Engineer: How does an antibody grip a surface crowded with charge? This site on bacterial arsenate reductase mixes lysines and arginines with acidic side chains and a few nonpolar ones, and burying a charge without a partner is costly.

The target sequence is: MTAEPVIIWHNPRCSKSRGALKILEERGVPHEVRLYLENPPSVAEIEDVMAKLGITDPRQMMRKKEPEYRELGLQDADRAQLIRAMAEHPRLIERPILIREDRAIIARPPELAEDFLAA

The starting antibody Fv is: VH: QVQLVQSGAEVKKPGASVKVSCKASGYTFTKHFINWVRQAPGQGLEWMGWIYPRSGTTNYAQKVQGRVTMTADTSTSTAYMDLRSLRSDDTAVYYCARGYSDDGIYYYGFMDVWGQGTTVTVSS VL: DIVMTQTPLSLSVTPGQPASISCKSSQSLQDGDDPIELYWYLQKPGQPPQLLIYEVSNRFSGVPDRFSGSGSGTDFTLKISRVEAEDVGIYYCMQGLDTPLTFGQGTKVEIK

Modelled complex:
Amino acid sequence: MTAEPVIIWHNPRCSKSRGALKILEERGVPHEVRLYLENPPSVAEIEDVMAKLGITDPRQMMRKKEPEYRELGLQDADRAQLIRAMAEHPRLIERPILIREDRAIIARPPELAEDFLAA
Amino acid sequence: QVQLVQSGAEVKKPGASVKVSCKASGYTFTKHFINWVRQAPGQGLEWMGWIYPRSGTTNYAQKVQGRVTMTADTSTSTAYMDLRSLRSDDTAVYYCARGYSDDGIYYYGFMDVWGQGTTVTVSS
Amino acid sequence: DIVMTQTPLSLSVTPGQPASISCKSSQSLQDGDDPIELYWYLQKPGQPPQLLIYEVSNRFSGVPDRFSGSGSGTDFTLKISRVEAEDVGIYYCMQGLDTPLTFGQGTKVEIK
């Protein structure tokens, strides 16, 4: 009973995000839903998630086709600018993100949640 | 050059099994999905499922659920589709197709590279 | 399952003339802010399918600009502004929103 819940950065309007949440529910996995568009993550939270994803380039967790990506000039931005942009403009964050303990994944497609849970 | 090369034609009797191979080259095999799509004679395309080679995660079309197993051997960059309990209506050309992804994130319906196809004929 | 319905199922076109193919989905392919997963494939005689259009309107690498895609919601269209001999084959739309991935029935385009 000491296992940490899975935290899901969730967008209810996204089918992949809903699919990942459904897998957590069907498997009976303790979880917490973060509506990250309403409650944006801080810079520190994003850095923590990057470490858990095993990425060093913030672009690997970003929606690079969003208009804001071009409008803010993020194609030329450095690491700190990209992370700050995600905190200020959470639409730039790719979803869903599943986080547990020291690991995270972007569950696209949602079925990747199955392997994340099995580890 | 990105390429998917499939195993040769098979003739099978009803009730048998067939295992089709799909050898990938020219790209990082574990970064992209492999879809399996079949086409019965004179018919359209029917998606059978996909596998993500990095994790072995699969998704099968309900019509073939229970009869199909998709696997991937990352040491040889080869995907396999094993279809069991064959029926005459399984007669088709079976294609593998790469589902493009960027670091394992979406685009699995983006099938940019296709194998040449493997004809499987099921007849008594 | 999302049903994809193509019309017409067959086209006979004079070389140099336009062609238009309709694809309708049984439910909206809109998915929040994600690109619409609507694809067009061409299967030339004796060949595997090849990708023409991804995300409704983007031409895949090497696809001539006489091909264009459009649409939203449930209604999508592929247009060929001037049909050429190498365009002969069967055209399929496909949705990638939800599994099973599903294709339209195909539209056979031939030269008259």

Analyst: The structures here are generated by a model, and every effect on binding is computed from them rather than measured. Numbering runs sequentially along each chain, and binder residues are labelled heavy or light.

Engineer: The start is our working design. Its heavy Tyr108 rests against target Lys16 and Pro109, while light Asp34 forms salt bridges with target Arg63, Arg95 and Arg108, near Glu94. Where does a variant with heavy Tyr108→Leu and light Asp34→Tyr land?

Analyst: Far below the working design in predicted binding, with no reliable pose. Removing a carboxylate from an arginine cluster is a plausible cause, but the two mutations are not separated.

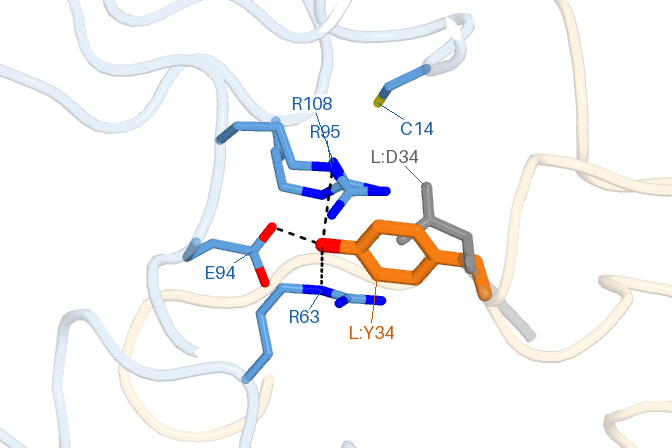
Light Asp34→Tyr, with the old side chain gray, the new one orange, and target residues including Arg63, Arg95 and Arg108 blue. In every panel, a dashed line is a polar contact in that particular model; the discussion ignores those that don't recur across predictions.

Engineer: Heavy Ile105 lies against target Arg108, and light Gly32 grazes target Arg13. Do heavy Ile105→Asp and light Gly32→Trp make the binder stickier?

Analyst: No, it is predicted to be less sticky, and its placement is uncertain. Aspartate may sacrifice useful packing, or tryptophan may strain a loop that needs glycine's flexibility.

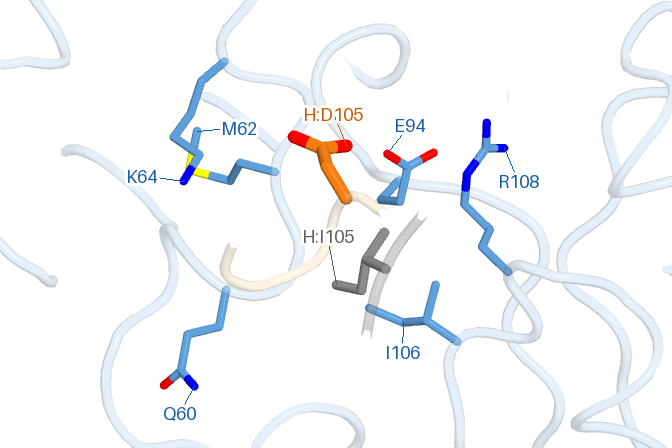
Heavy Ile105→Asp, with target Lys64, Glu94, Ile106 and Arg108.

Engineer: Heavy Tyr107 has no lasting target contact, unlike its neighbor on target Lys16 and Pro109. Is binding gained or reduced with heavy Tyr107→Arg and heavy Tyr108→Phe?

Analyst: Reduced, in the prediction. The new contacts are unclear, but an added positive charge may suit this basic surface poorly, and the lost hydroxyl at heavy 108 could also matter.

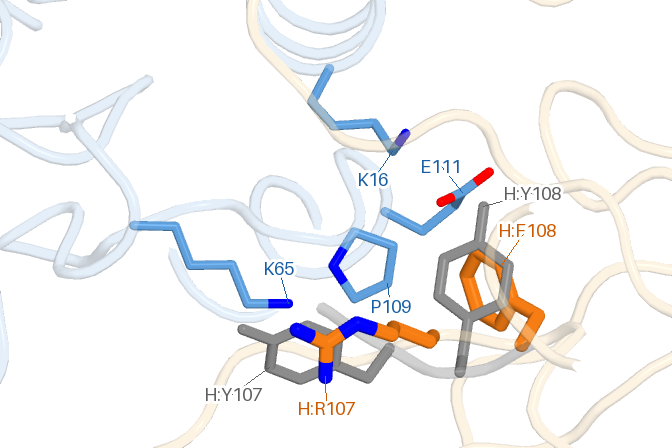
Heavy Tyr107→Arg and Tyr108→Phe, with target Lys16, Lys65, Pro109 and Glu111.

Engineer: Heavy Thr57 touches target Glu111 and hydrogen-bonds to Asp115. Light Asp31 hydrogen-bonds to the side chain and backbone of target Ser15 and pairs with Lys16. Is a variant with heavy Thr57→Arg and light Asp31→His a stronger or weaker binder?

Analyst: Much weaker, as modelled, and without a dependable pose. Histidine probably cannot reproduce the aspartate's charged network, though the bulky arginine may contribute.

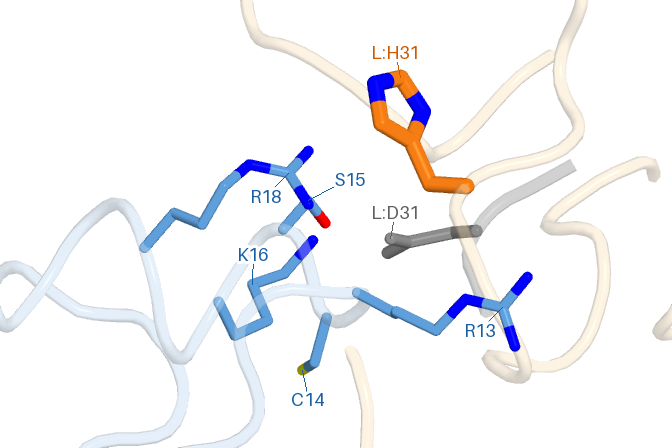
Light Asp31→His, with target Arg13, Ser15, Lys16 and Arg18.

Engineer: Heavy Tyr52 leans on target Leu112, and heavy Gly104 just brushes target Arg108 and Leu112. Where do heavy Tyr52→Ile and heavy Gly104→Glu put us?

Analyst: Below the working design, by prediction. The geometry is unsettled, so I can only suggest that losing the ring uncovers the leucine, or that glutamate fits poorly where glycine sits.

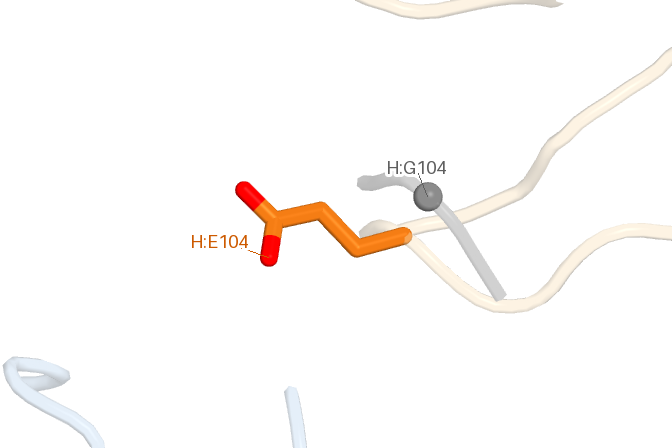
Heavy Gly104→Glu, with no target residue near enough to draw.

Engineer: Take heavy Ile105→Tyr, at the contact with target Arg108, and light Asp31→Glu, at target Ser15 and Lys16. Is that stickier?

Analyst: No, far less sticky in the model, with no trustworthy pose. Glutamate keeps the charge but reaches farther, which might spoil the hydrogen bonds. The tyrosine could also be responsible.

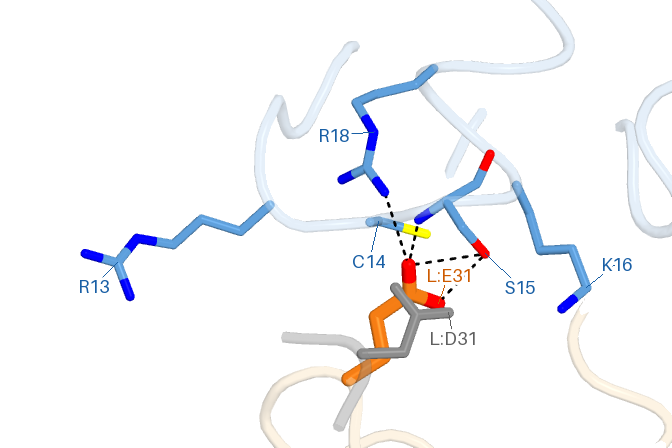
Light Asp31→Glu, with target Arg13, Ser15, Lys16 and Arg18.

Engineer: Light Asp31→Thr changes that partner of target Ser15 and Lys16 alone. Is binding gained or reduced?

Analyst: Predicted binding is greatly reduced, and here the loss belongs to one position. No clear pose emerges, but a neutral, branched threonine presumably cannot replace a carboxylate that both accepts hydrogen bonds and attracts lysine.

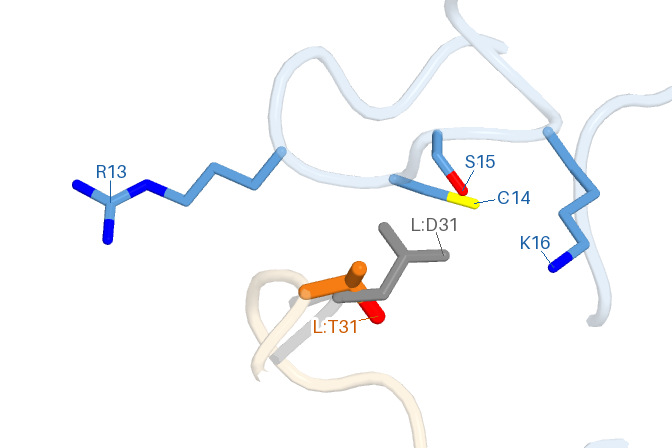
Light Asp31→Thr, with target Arg13, Cys14, Ser15 and Lys16.

Engineer: Heavy Phe33 sits against target Pro109, and heavy Gly104 skims target Arg108 and Leu112. Is the binder stronger or weaker with heavy Phe33→Asn and heavy Gly104→Arg?

Analyst: Weaker, as computed, and its contacts cannot be read reliably. Asparagine gives up an aromatic surface suited to proline, while arginine may be repelled by target Arg108.

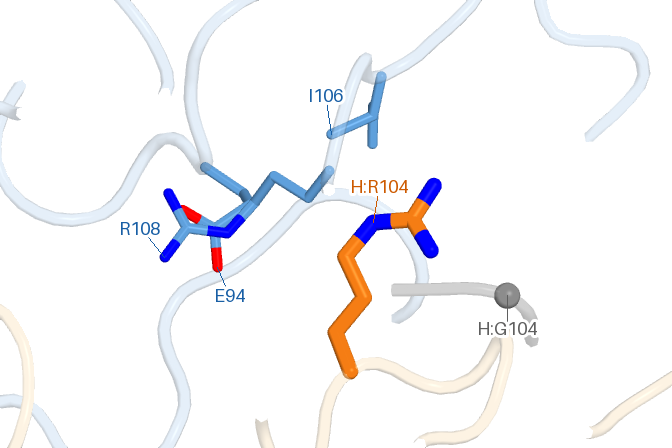
Heavy Gly104→Arg laid onto the earlier design's pose, with target Glu94, Ile106 and Arg108.

Engineer: Heavy Ser55 hydrogen-bonds to target Asp115, and heavy Tyr108 meets target Lys16 and Pro109. Where does heavy Ser55→Asn with heavy Tyr108→Phe land?

Analyst: Below the working design in the predictions, so we still keep the start. The pose is doubtful. Both variants with this phenylalanine lose ground, but each has another mutation, and here asparagine may misplace a hydrogen bond.

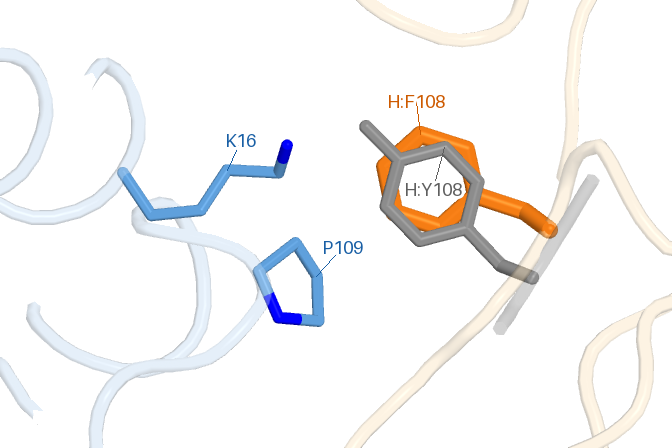
Heavy Tyr108→Phe, with target Lys16 and Pro109.

Engineer: Heavy Lys31 makes no consistent contact, while heavy Thr57 engages target Glu111 and Asp115. Do heavy Lys31→Ser and heavy Thr57→Ile make it stickier?

Analyst: Yes, it is predicted to be stickier, and both enter the working design. Heavy Ile57 stays against target Glu111, and heavy Phe33 now reaches target Leu112, although heavy 55 and 57 lose their hydrogen bonds to target Asp115. Better nonpolar packing may outweigh that loss, or removing a lysine may help near a basic site.

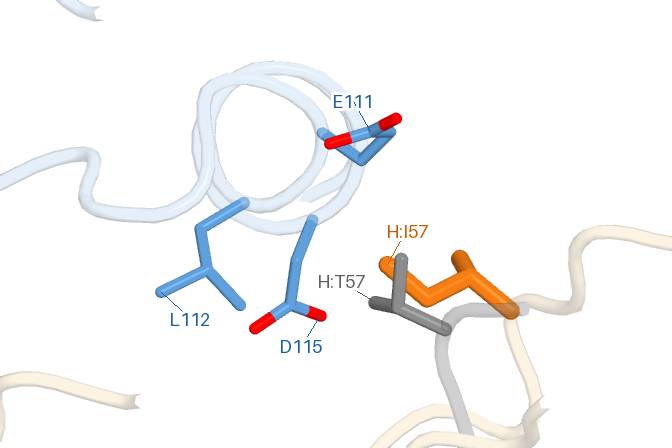
Heavy Thr57→Ile, with target Glu111, Leu112 and Asp115.

Engineer: Heavy Asp102 forms a salt bridge with target Lys64. Is binding gained or reduced with heavy Asp102→Tyr?

Analyst: Neither; predicted binding is about unchanged, and aspartate stays. Tyrosine hardly reaches the lysine, while heavy Arg54 picks up a salt bridge to target Asp115. That may compensate, or the original bridge may be worth little, as is common for exposed ion pairs.

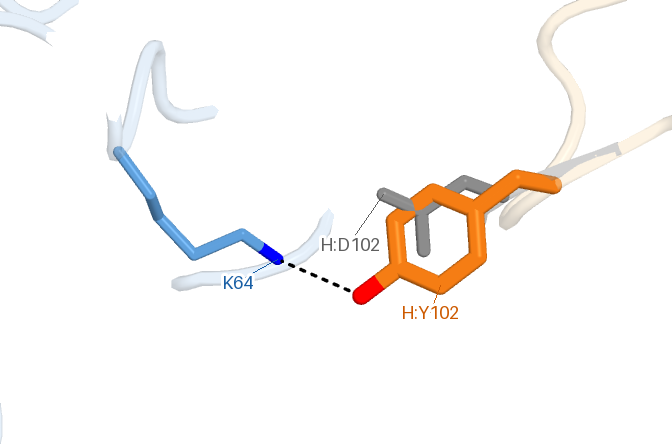
Heavy Asp102→Tyr, with target Lys64.

Engineer: Heavy Tyr52→Trp changes the ring lying on target Leu112. Is this variant stronger or weaker?

Analyst: Stronger, as modelled, and it becomes the working design. Tryptophan keeps the leucine contact, and heavy Ser55 regains its hydrogen bond to target Asp115. Meanwhile heavy Phe33, Ile105 and Tyr106 lose contact with target Leu112, Arg108 and Pro109, respectively. The broader ring may cover the leucine well enough to repay those losses.

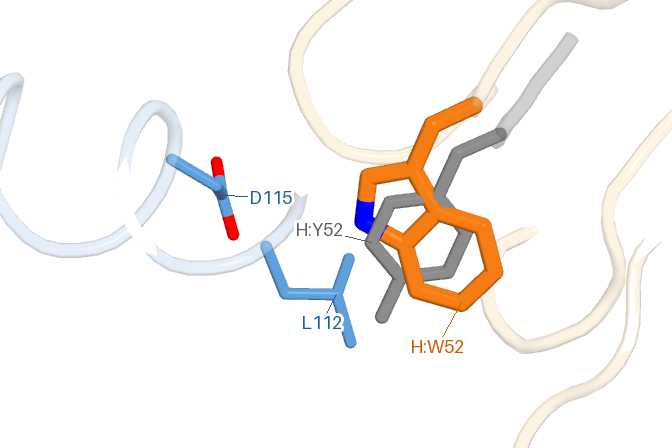
Heavy Tyr52→Trp, with target Leu112 and Asp115.

Engineer: Heavy Tyr108 now touches just target Pro109, and light Asp98 has no stable target partner. Where does heavy Tyr108→Val with light Asp98→Glu land?

Analyst: Above the working design in predicted binding, so both carry forward. Valine still meets the proline, and glutamate finds no regular partner. Heavy Ile57 gains contact with target Leu112, heavy Asn59 hydrogen-bonds to target Glu111, and heavy Asp102 bridges to target Lys64, while heavy Ser55 loses its packing against target Asp115. A smaller side chain may let the interface settle, but neither mutation is isolated.

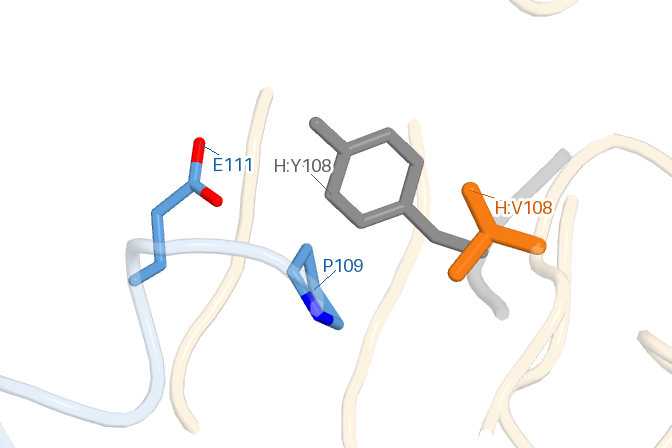
Heavy Tyr108→Val, with target Pro109 and Glu111.

Engineer: Heavy Asp103 hydrogen-bonds to target Gln60, near the like charge of target Asp57. Light Asp33 pairs with target Arg91, and its backbone bonds to target Arg63. Do heavy Asp103→His and light Asp33→Trp make it stickier?

Analyst: No, about equally sticky by prediction, so neither is kept. Histidine touches target Gln60 without the hydrogen bond. Tryptophan retains the backbone bond and lies against target Leu37, Arg63 and Arg91. Added packing and relieved repulsion may offset the lost polar interactions.

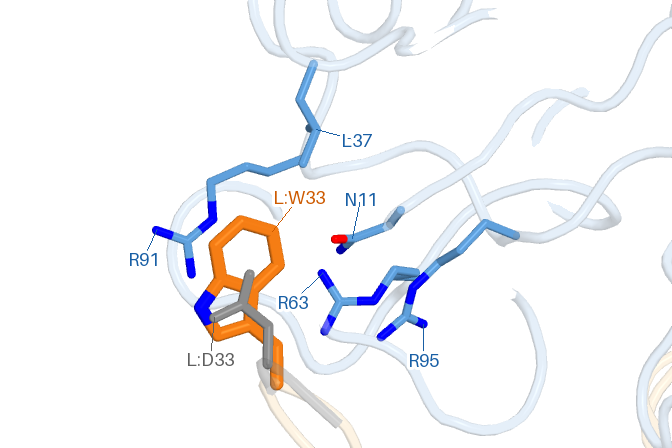
Light Asp33→Trp, with target Leu37, Arg63 and Arg91.

Engineer: Light Asp34 still bridges target Arg63, Arg95 and Arg108, close to Glu94. Is binding gained or reduced with light Asp34→Phe alone?

Analyst: Sharply reduced, in the model. The ring rests against target Arg108, but the salt bridges vanish, and a new bond from the light Leu97 backbone to target Lys16 does not make up for it. Pairing the arginines appears to matter far more than avoiding the nearby glutamate, which also fits the earlier tyrosine variant.

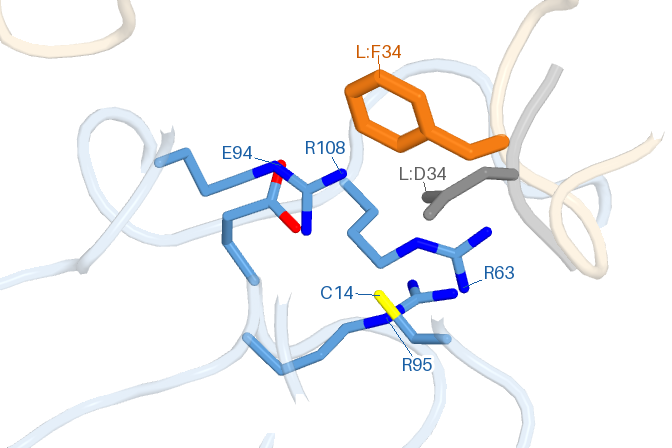
Light Asp34→Phe, with target Arg63, Glu94, Arg95 and Arg108.

Engineer: Light Asp31 currently holds target Ser15 by backbone and side chain, and light Glu98 remains unengaged. With light Asp31→Glu and the reversal light Glu98→Asp, is the binder stronger or weaker?

Analyst: Weaker, as predicted, so the working design stands. Light Glu31 touches target Ser15 and reaches Arg18 for a salt bridge, but loses the serine hydrogen bonds. That suggests length matters as well as charge, though the reversal may share the blame.

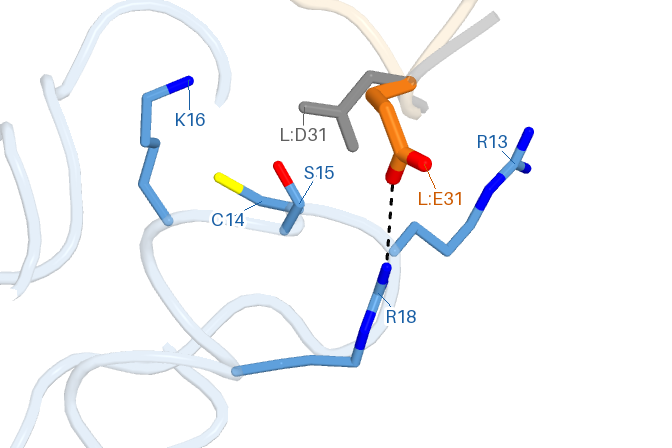
Light Asp31→Glu, with target Ser15, Lys16 and Arg18.

Engineer: Heavy Ser101, in CDR-H3, has no persistent target contact. Where does heavy Ser101→Asn land?

Analyst: Above the working design in computed binding, and it is adopted. Asparagine has no persistent contact either, so the contacts do not explain the gain.

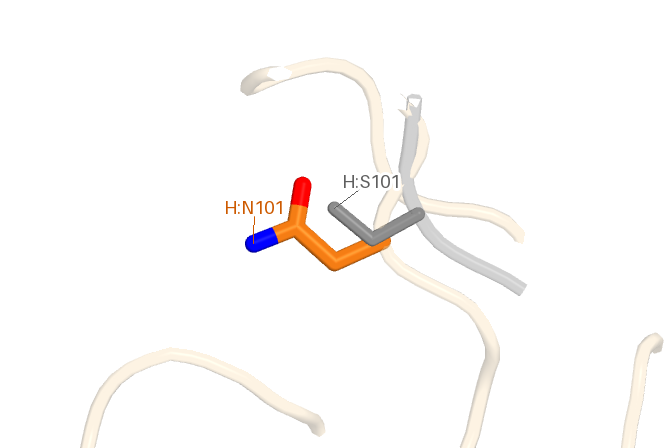
Heavy Ser101→Asn, with no target residue near enough to draw.

Engineer: Which design is best overall?

Analyst: The one carrying heavy Lys31→Ser, Tyr52→Trp, Thr57→Ile, Ser101→Asn and Tyr108→Val, plus light Asp98→Glu. It is predicted to bind far better than the start, with a confidently modelled interface.

Its sequence is: VH: QVQLVQSGAEVKKPGASVKVSCKASGYTFTSHFINWVRQAPGQGLEWMGWIWPRSGITNYAQKVQGRVTMTADTSTSTAYMDLRSLRSDDTAVYYCARGYNDDGIYYVGFMDVWGQGTTVTVSS VL: DIVMTQTPLSLSVTPGQPASISCKSSQSLQDGDDPIELYWYLQKPGQPPQLLIYEVSNRFSGVPDRFSGSGSGTDFTLKISRVEAEDVGIYYCMQGLETPLTFGQGTKVEIK

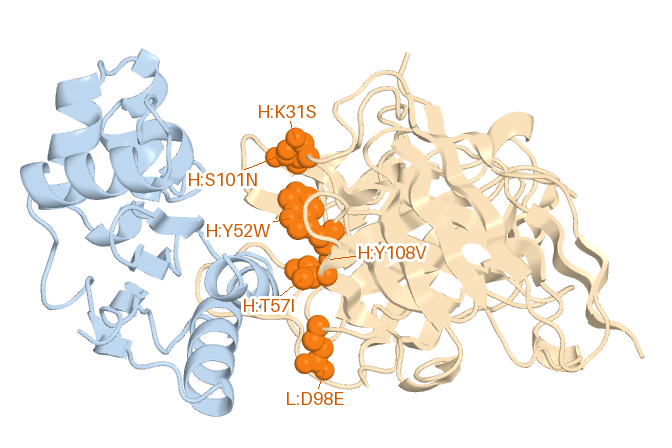
The final complex, with the target pale blue, the binder pale orange, and side chains that differ from the start as orange spheres.

Engineer: So what does this target want from a binder?

Analyst: On the light chain, the predictions favor short acidic side chains: Asp31 for target Ser15 and Lys16, and Asp34 for target Arg95 and Arg108. Light Glu37 and Glu55 also pair with target Lys16 and Lys65 in the final model, though no variant probes them.

On the heavy chain, they favor aromatic and aliphatic cover over target Pro109, Glu111 and Leu112, supplied by heavy Phe33, Trp50, Trp52, Ile57 and Tyr106, with the clearest evidence for Trp52. Heavy Ser55 and Asn59 border that patch with hydrogen bonds to target Asp115 and Glu111. Heavy Asn101 is favored without an evident contact, while heavy Ser31, Ile57 and Val108 and light Glu98 are supported only in pairs.

Heavy 102, heavy 103 and light 33 appear to tolerate the replacements tried. The predictions argue most against putting an aromatic ring at light 34, or giving up the charge or short reach of light Asp31.